Student: The target is bacterial 3-hydroxyacyl-[acyl-carrier-protein] dehydratase.

Target sequence: MTLVSENIFEVKDLQQQGGQITATLRLVEDNPILNGHFPGQSVVPGACMLDLVKTVIGDALSINIQLKTAGNIKFMQMVTPADADELNLKITHKPIEAGFISLNATILKAETACFKLQAVFAIL

Starting minibinder: MSYEELEKLAEKSIGKLREGKVKRIRVRMSEEDLREFFNIMLRLMSGPDEFSLSLDEDERILEIFFGDEDEDEEGEAEEDEKIEVR

Backbone model:
């Protein structure tokens, strides 16, 4: 299973049950993206977190998806190499009409949310 | 629009929101430009900036606002800004 591609996250312990997906995330600390446009500070860009959610839900459900609406995307705490072994992902999803999925995703550092997404994706 | 033009627009938009000059920015552009602009916005955004994005691909609208969207603040120097690109 190749859940780690151009994303800087490695997905482990993926479990899926009844519209819920959980996983443990490991930050790939030597990824050049962490040293890119943030001089003197290594932080995970928000795009990487959204891409992670898309990759996980697409792979778990074996579908190709495209973001149609994002009701809210919140970036609540920085994610840095110091957090590499403390990250968890939780996705709750459900079909809302033919060809669409509603989801809520949270990335947590321990018990504290770092990223939240409320979105609708189209199944392509 | 070129990538450089979209990047400058994204940087300017985030700056206005951070400085409190505007409360919300609404952008309408072609589907291809909007998708690229959205990705640029995400690359420029990181915690602890608690801002929210609302994307509607069908209407080709992206709205960006800082904090929770509850109510207007006093002063009203912070108005909505609309940006439209063909």
């Amino acid at each position: 299973m190749t859940l780690v591609s151009e994303n800087i996250f490695e997905v482990k312990d993926l479990q899926q049950q009844g519209g819920q997906i959980t996983a443990t995330l490991r930050l790939v600390e030597d990824n050049p993206i962490l040293n890119g446009h943030f001089p003197g500070q290594s932080v995970v860009p928000g795009a990487c977190m959204l891409d992670l959610v898309k990759t996980v839900i697409g792979d778990a459900l074996s579908i190709n998806i495209q973001l149609k609406t994002a009701g809210n995307i919140k970036f609540m705490q920085m994610v840095t190499p110091a957090d590499a072994d403390e990250l968890n992902l939780k996705i709750t999803h459900k079909p809302i009409e033919a060809g669409f999925i509603s989801l809520n995703a949270t990335i947590l550092k321990a018990e504290t949310a770092c990223f939240k997404l409320q979105a609708v994706f189209a199944i392509l | 629009m070129s990538y450089e033009e979209l990047e400058k627009l994204a940087e300017k938009s985030i700056g206005k929101l951070r400085e409190g000059k505007v409360k919300r920015i609404r952008v309408r552009m072609s589907e291809e430009d909007l998708r690229e602009f959205f990705n640029i916005m995400l690359r420029l955004m990181s915690g602890p900036d608690e801002f929210s994005l609302s994307l509607d691909e069908d209407e080709r609208i992206l709205e960006i606002f800082f904090g929770d969207e509850d109510e207007d603040e006093e002063g009203e120097a912070e108005e909505d800004e609309k940006i439209e690109v063909r």

Tutor: All structures and outcomes here are computed predictions, not measurements.

Student: The first candidate is Phe38Tyr+Phe51Ala+Glu57Pro. In the binder, Phe38 rests against target Leu50, Leu67 and Ile73, Phe51 makes little contact, and Glu57 has a backbone hydrogen bond with target Lys68. Do these substitutions weaken binding?

Tutor: No, predicted binding looks unaffected, so the start remains the running best. Tyr38 loses target Leu50, and Pro57, lacking an amide hydrogen, loses the backbone bond. The contacts don't explain why this is tolerated.

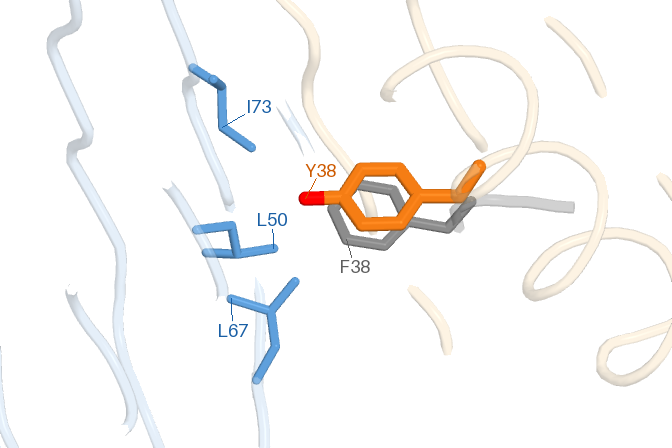
Phe38Tyr near target Leu50, Leu67 and Ile73, with the old side chain gray, the new one orange and target residues blue. In every panel, a dashed line is a polar contact in that particular model; some don't hold up in repeat predictions, and the text doesn't count them.

Student: Binder Arg43 grazes target Pro45 and Ala47, while Glu57 also leans on target Lys68. How would you describe the impact of Arg43Lys+Glu57Asp?

Tutor: Negligible, the predictions suggest, so neither is kept. Both preserve charge: Lys43 stays peripheral, and Asp57 retains the backbone bond, though not the packing.

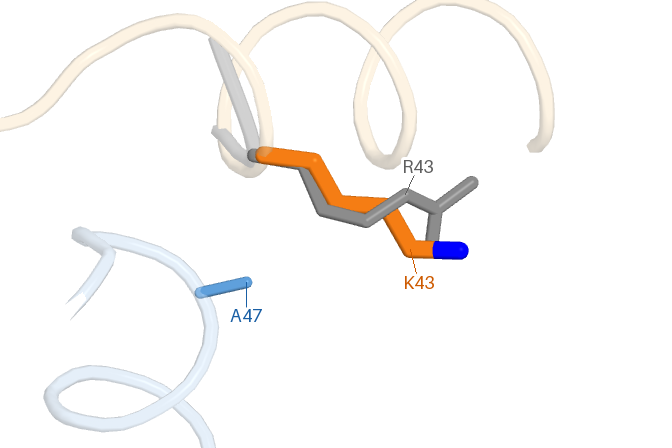
Arg43Lys beside target Ala47.

Student: Binder Pro48 touches target Met78, and Glu84 has no steady contact. Any binding penalty from Arg43Asn+Pro48Glu+Glu84Pro?

Tutor: None predicted, and no bonus either, so the start stands. Asn43 hydrogen-bonds to the backbone of target Ala47, Glu48 still touches target Met78, and binder Leu42 gains target Ile73, without evident net benefit.

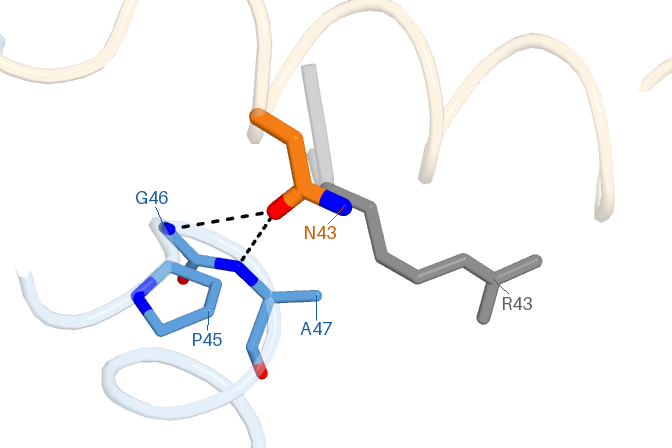
Arg43Asn with target Pro45, Gly46 and Ala47.

Student: Binder Phe51 skims target Ile73, Lys74 and Phe75, and Glu69 has no steady partner. Does Arg43Asn+Phe51Leu+Glu69Asn reduce affinity?

Tutor: No, predicted affinity increases, making this the running best. Asn43 bonds to the backbone of target Gly46 and Ala47, binder Ser46 also bonds to that glycine, and Leu51 hardly engages. A short amide plausibly suits this exposed backbone, but Asn43 also appeared in the previous, neutral candidate, so it cannot take sole credit.

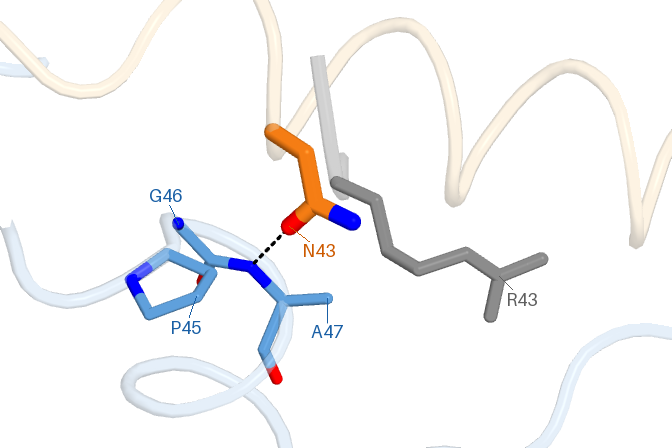
Arg43Asn alongside target Pro45, Gly46 and Ala47.

Student: On the binder's second strand, Ser54 touches target Gly71, while Leu55 contacts target Leu67 and pairs backbones with target Ala70. Does Ser54Lys+Leu55Gln do anything to binding at all?

Tutor: Yes, it weakens predicted binding and is dropped. Both new residues only brush the target, and the backbone bond disappears. Polar glutamine may suit this hydrophobic spot poorly, though the lysine could contribute.

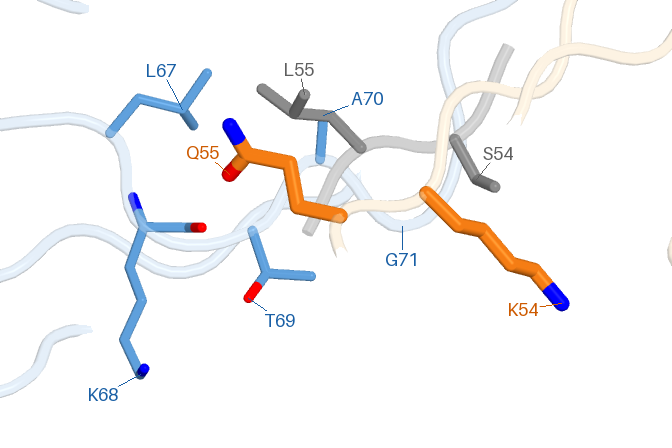
Leu55Gln and Ser54Lys along target Leu67 to Gly71.

Student: Binder Glu36 has no steady contact, unlike Leu55 beside target Leu67. Characterise the effect of Glu36Arg+Leu55Glu.

Tutor: Unfavourable: modelled binding suffers. Glu55 forms a salt bridge with target Lys68 and touches target Thr69, but the leucine's contacts vanish and the binder shifts. A new charge pair apparently cannot replace hydrophobic packing and backbone pairing.

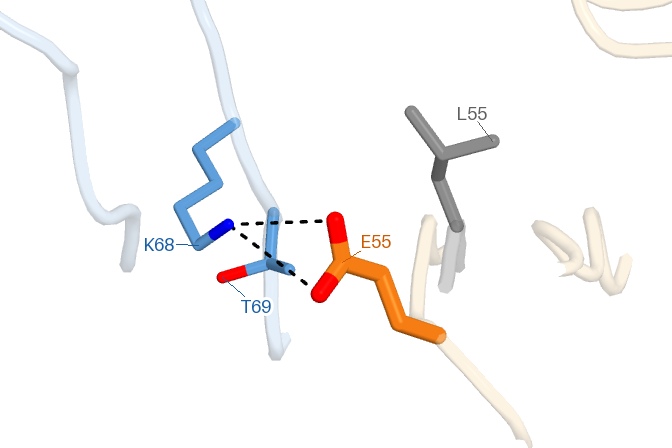
Leu55Glu near target Lys68 and Thr69, with the old binder overlaid on the new pose.

Student: Leu42, on the binder's second helix, nestles against target Gly46, Ala47, Ile73 and Phe75. Does Glu36Leu+Leu42Lys+Leu55Pro weaken binding?

Tutor: Yes, predicted binding falls sharply, with no reliable pose to read contacts from. Lysine would bring charge into a hydrophobic patch, and proline could disrupt strand pairing; either might be responsible.

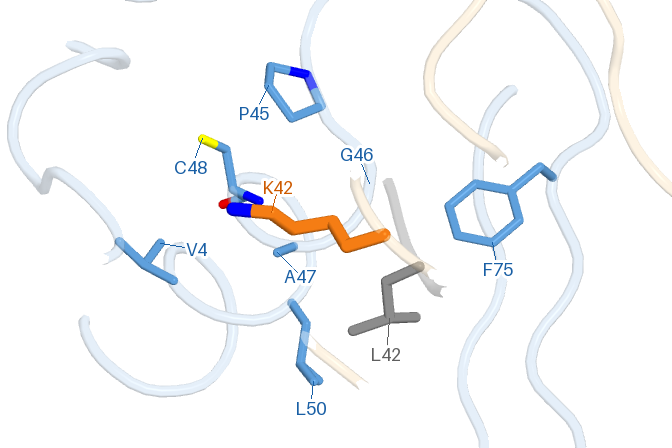
Leu42Lys overlaid on the earlier pose, near target Gly46, Ala47, Leu50 and Phe75.

Student: Leu42Tyr+Ser52Gln changes that same leucine and a serine lightly touching target Asn72, Ile73 and Lys74. How would you describe its impact?

Tutor: Strongly negative, by the prediction. The binder cannot be placed confidently. Tyrosine may be too bulky for the leucine's space, although its effect isn't isolated.

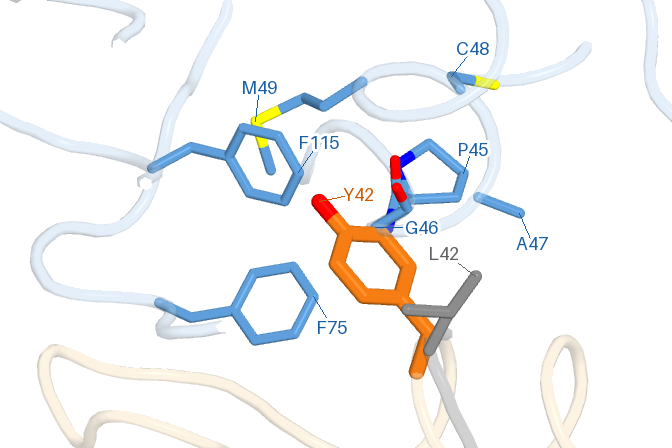
Leu42Tyr overlaid on the earlier pose, near target Gly46, Ala47, Phe75 and Phe115.

Student: Binder Phe38 and Leu42 share the hydrophobic patch around target Ile73. Any penalty from Glu36Val+Phe38His+Leu42Met?

Tutor: Yes, a predicted penalty. Met42 keeps the leucine's partners and adds target Leu50, but His38 scarcely engages, and binder Asn43 and Ser46 each lose a hydrogen bond. Losing phenylalanine's hydrophobic packing is a plausible cause.

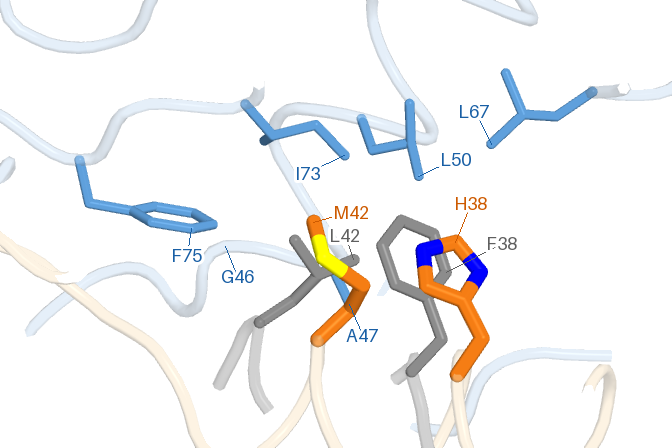
Leu42Met and Phe38His among target Leu50, Leu67, Ile73 and Phe75.

Student: Binder Tyr3 lacks steady contacts, Leu42 fills that patch, and Leu51 grazes target Ile73. Does Tyr3Phe+Leu42Phe+Leu51Asn reduce affinity?

Tutor: Yes, computed affinity drops steeply, and no dependable pose emerges. A rigid ring may crowd binder position 42 despite being hydrophobic, though the other substitutions could also matter.

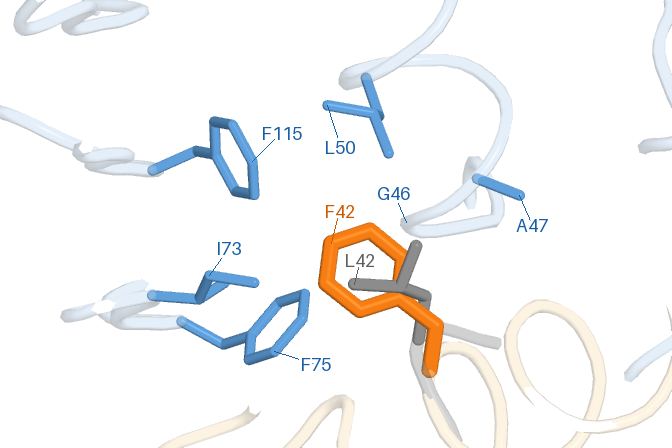
Leu42Phe among target Gly46, Ala47, Leu50, Ile73 and Phe75.

Student: Binder Ser54 touches target Gly71, Asp58 forms a salt bridge with target Lys68, and Gly67 grazes target Lys74. Does Ser54Ala+Asp58Gln+Gly67Ser do anything at all?

Tutor: Not really, it's predicted to be neutral and isn't kept. All three new residues make only glancing contact. The salt bridge seems dispensable, perhaps because water competes for surface charges.

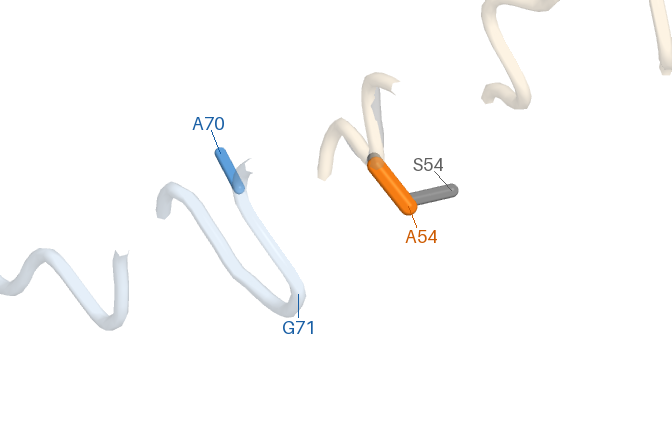
Ser54Ala beside target Ala70 and Gly71.

Student: Binder Asn39 just reaches target Ala47, while Pro48 rests on target Gln77 and Met78. Characterise the effect of Asn39Ile+Pro48Phe.

Tutor: Favourable: predicted binding improves, and both join the running best. Ile39 still only grazes target Ala47, Phe48 brushes target Phe75, and binder Asp49 loses a backbone bond to that residue. These contacts don't explain the gain.

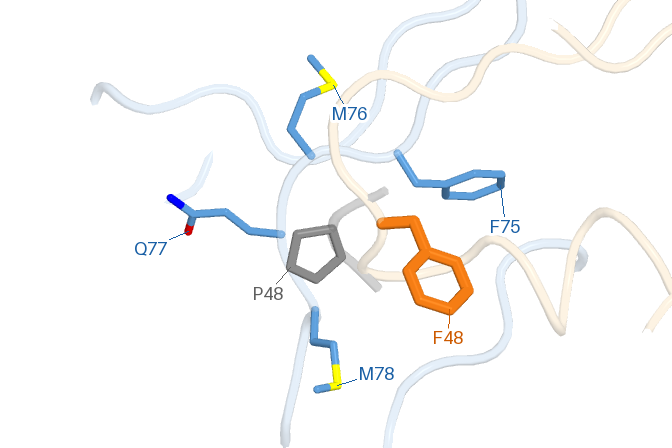
Pro48Phe near target Phe75 to Met78.

Student: Binder Glu50 skims target Lys74, and Leu55 still meets target Leu67 and Ala70. Does Glu50Gly+Leu55Ile weaken binding?

Tutor: No, it strengthens modelled binding, and both carry forward. Gly50 pairs backbones with target Phe75, and binder Asp49 bonds to the backbone of target Met78. Ile55 keeps the bond to target Ala70 and now packs there instead. Glycine's flexibility and isoleucine's preference for strands may help the chains align.

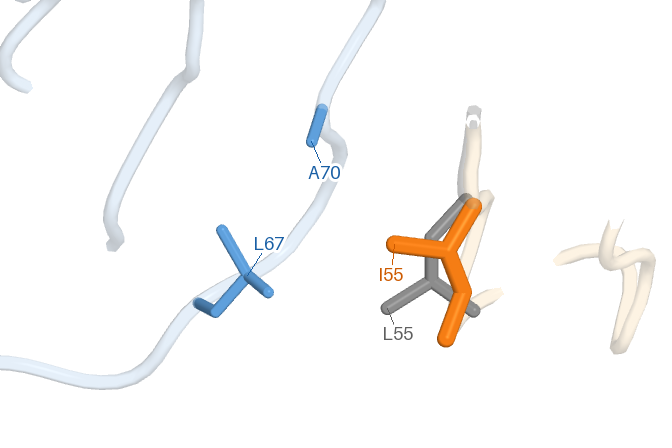
Leu55Ile with target Leu67 and Ala70.

Student: Beside binder Leu42, Asn43 touches target His37 and Pro45 and bonds to target Gly46 and Ala47. How would you describe the impact of Leu42Tyr+Asn43Asp?

Tutor: Very negative in the prediction, with no trustworthy pose. Tyrosine may again crowd the patch, and aspartate cannot donate side-chain hydrogen bonds as asparagine does.

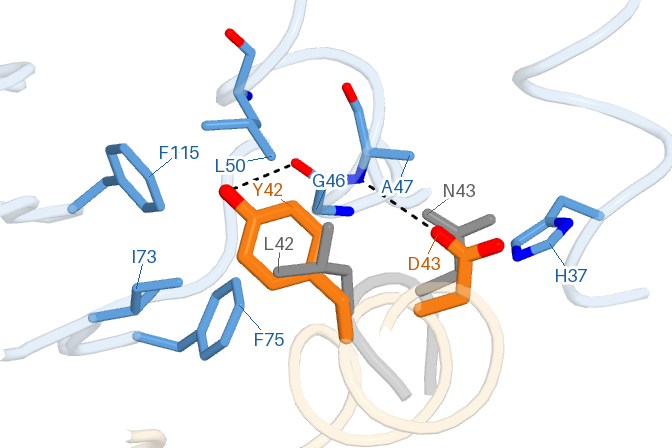
Leu42Tyr and Asn43Asp near target His37, Gly46, Ala47 and Phe75.

Student: Phe38Val+Leu42Phe+Asn43Gln replaces that asparagine and both helix residues resting on target Ile73. Any penalty?

Tutor: Yes, a large predicted penalty, and the binder's placement is uncertain. Valine may leave a gap while phenylalanine and glutamine overreach. Every candidate with a ring at binder position 42 has fared badly, though always alongside other substitutions.

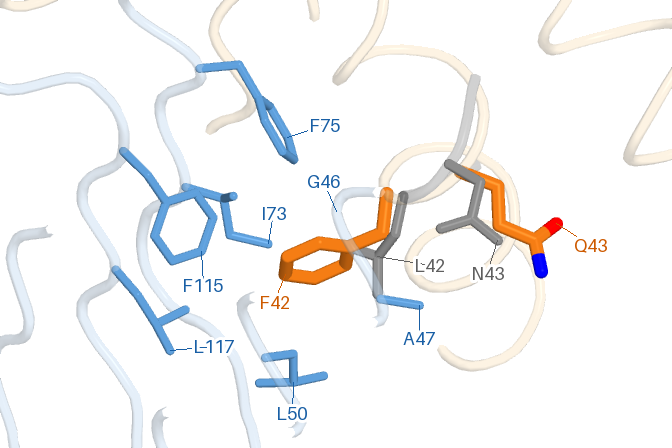
Leu42Phe and Asn43Gln near target Gly46, Ala47, Ile73 and Phe75.

Student: Gly67, in a binder loop, hardly reaches target Asn72 and Lys74. Does Gly67Val reduce affinity?

Tutor: No, predicted affinity increases, giving a new running best, and this lone substitution earns the credit. Val67 lies against target Lys74, and binder Ser52 gains a hydrogen bond to target Asn72, while binder Asp68 loses its salt bridge to that lysine. Valine probably exploits the lysine's hydrocarbon stem.

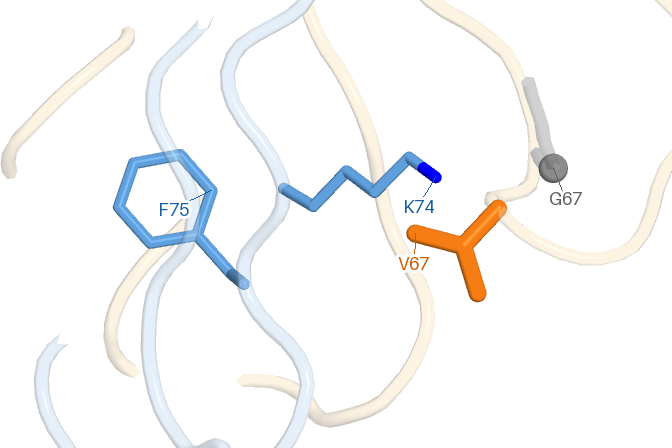
Gly67Val beside target Lys74 and Phe75.

Student: Binder Ser46 touches target Pro45 and Phe75 and bonds to the backbone of target Gly46, while Asp56 contacts target Thr69. Does Ser46Phe+Asp56Gln do anything at all?

Tutor: Yes, it greatly weakens predicted binding, leaving no convincing pose. Phenylalanine cannot make serine's hydrogen bond and probably doesn't fit its space, though Gln56 may share the blame.

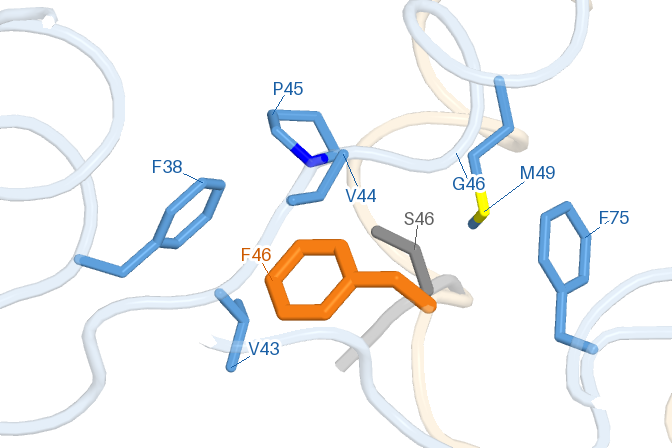
Ser46Phe near target Pro45, Gly46, Met49 and Phe75.

Student: Which design is best overall?

Tutor: The one carrying Asn39Ile+Arg43Asn+Pro48Phe+Glu50Gly+Phe51Leu+Leu55Ile+Gly67Val+Glu69Asn. It is predicted to bind far better than the start, with a confidently modelled interface.

Its sequence: MSYEELEKLAEKSIGKLREGKVKRIRVRMSEEDLREFFIIMLNLMSGFDGLSLSIDEDERILEIFFVDNDEDEEGEAEEDEKIEVR

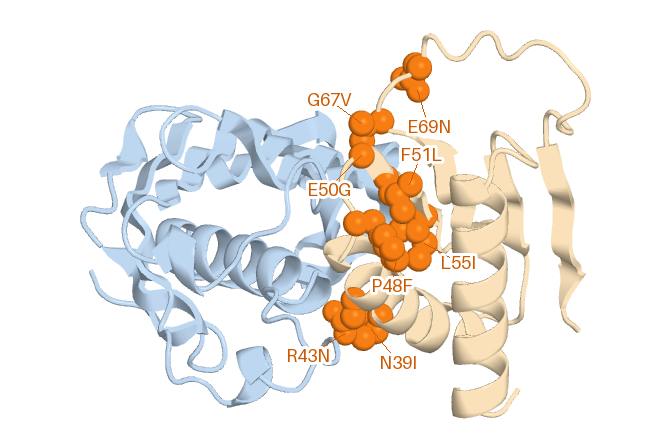
The final complex, with the target pale blue, the binder pale orange and side chains that differ from the start as orange spheres.

Student: What does this target want from a binder?

Tutor: The predictions favour a helix that covers target Leu50, Leu67, Ile73 and Phe75, using a large aromatic at binder position 38 and leucine at 42. Small polar side chains, binder Asn43 and Ser46, hydrogen-bond to the target backbone around Gly46.

They also favour a strand, binder Gly50 to Ile55, pairing with the target backbone from Phe75 to Ala70, with an aliphatic side chain at binder position 55. Nearby, binder Val67 adds hydrophobic contact with target Lys74.

On the binder, they argue against rings or charge at 42, histidine or valine at 38, bulk at 46, and polar residues or proline at 55, although these warnings all come from combined substitutions. Overall, they favour snug packing and backbone hydrogen bonds over salt bridges to the target's lysines.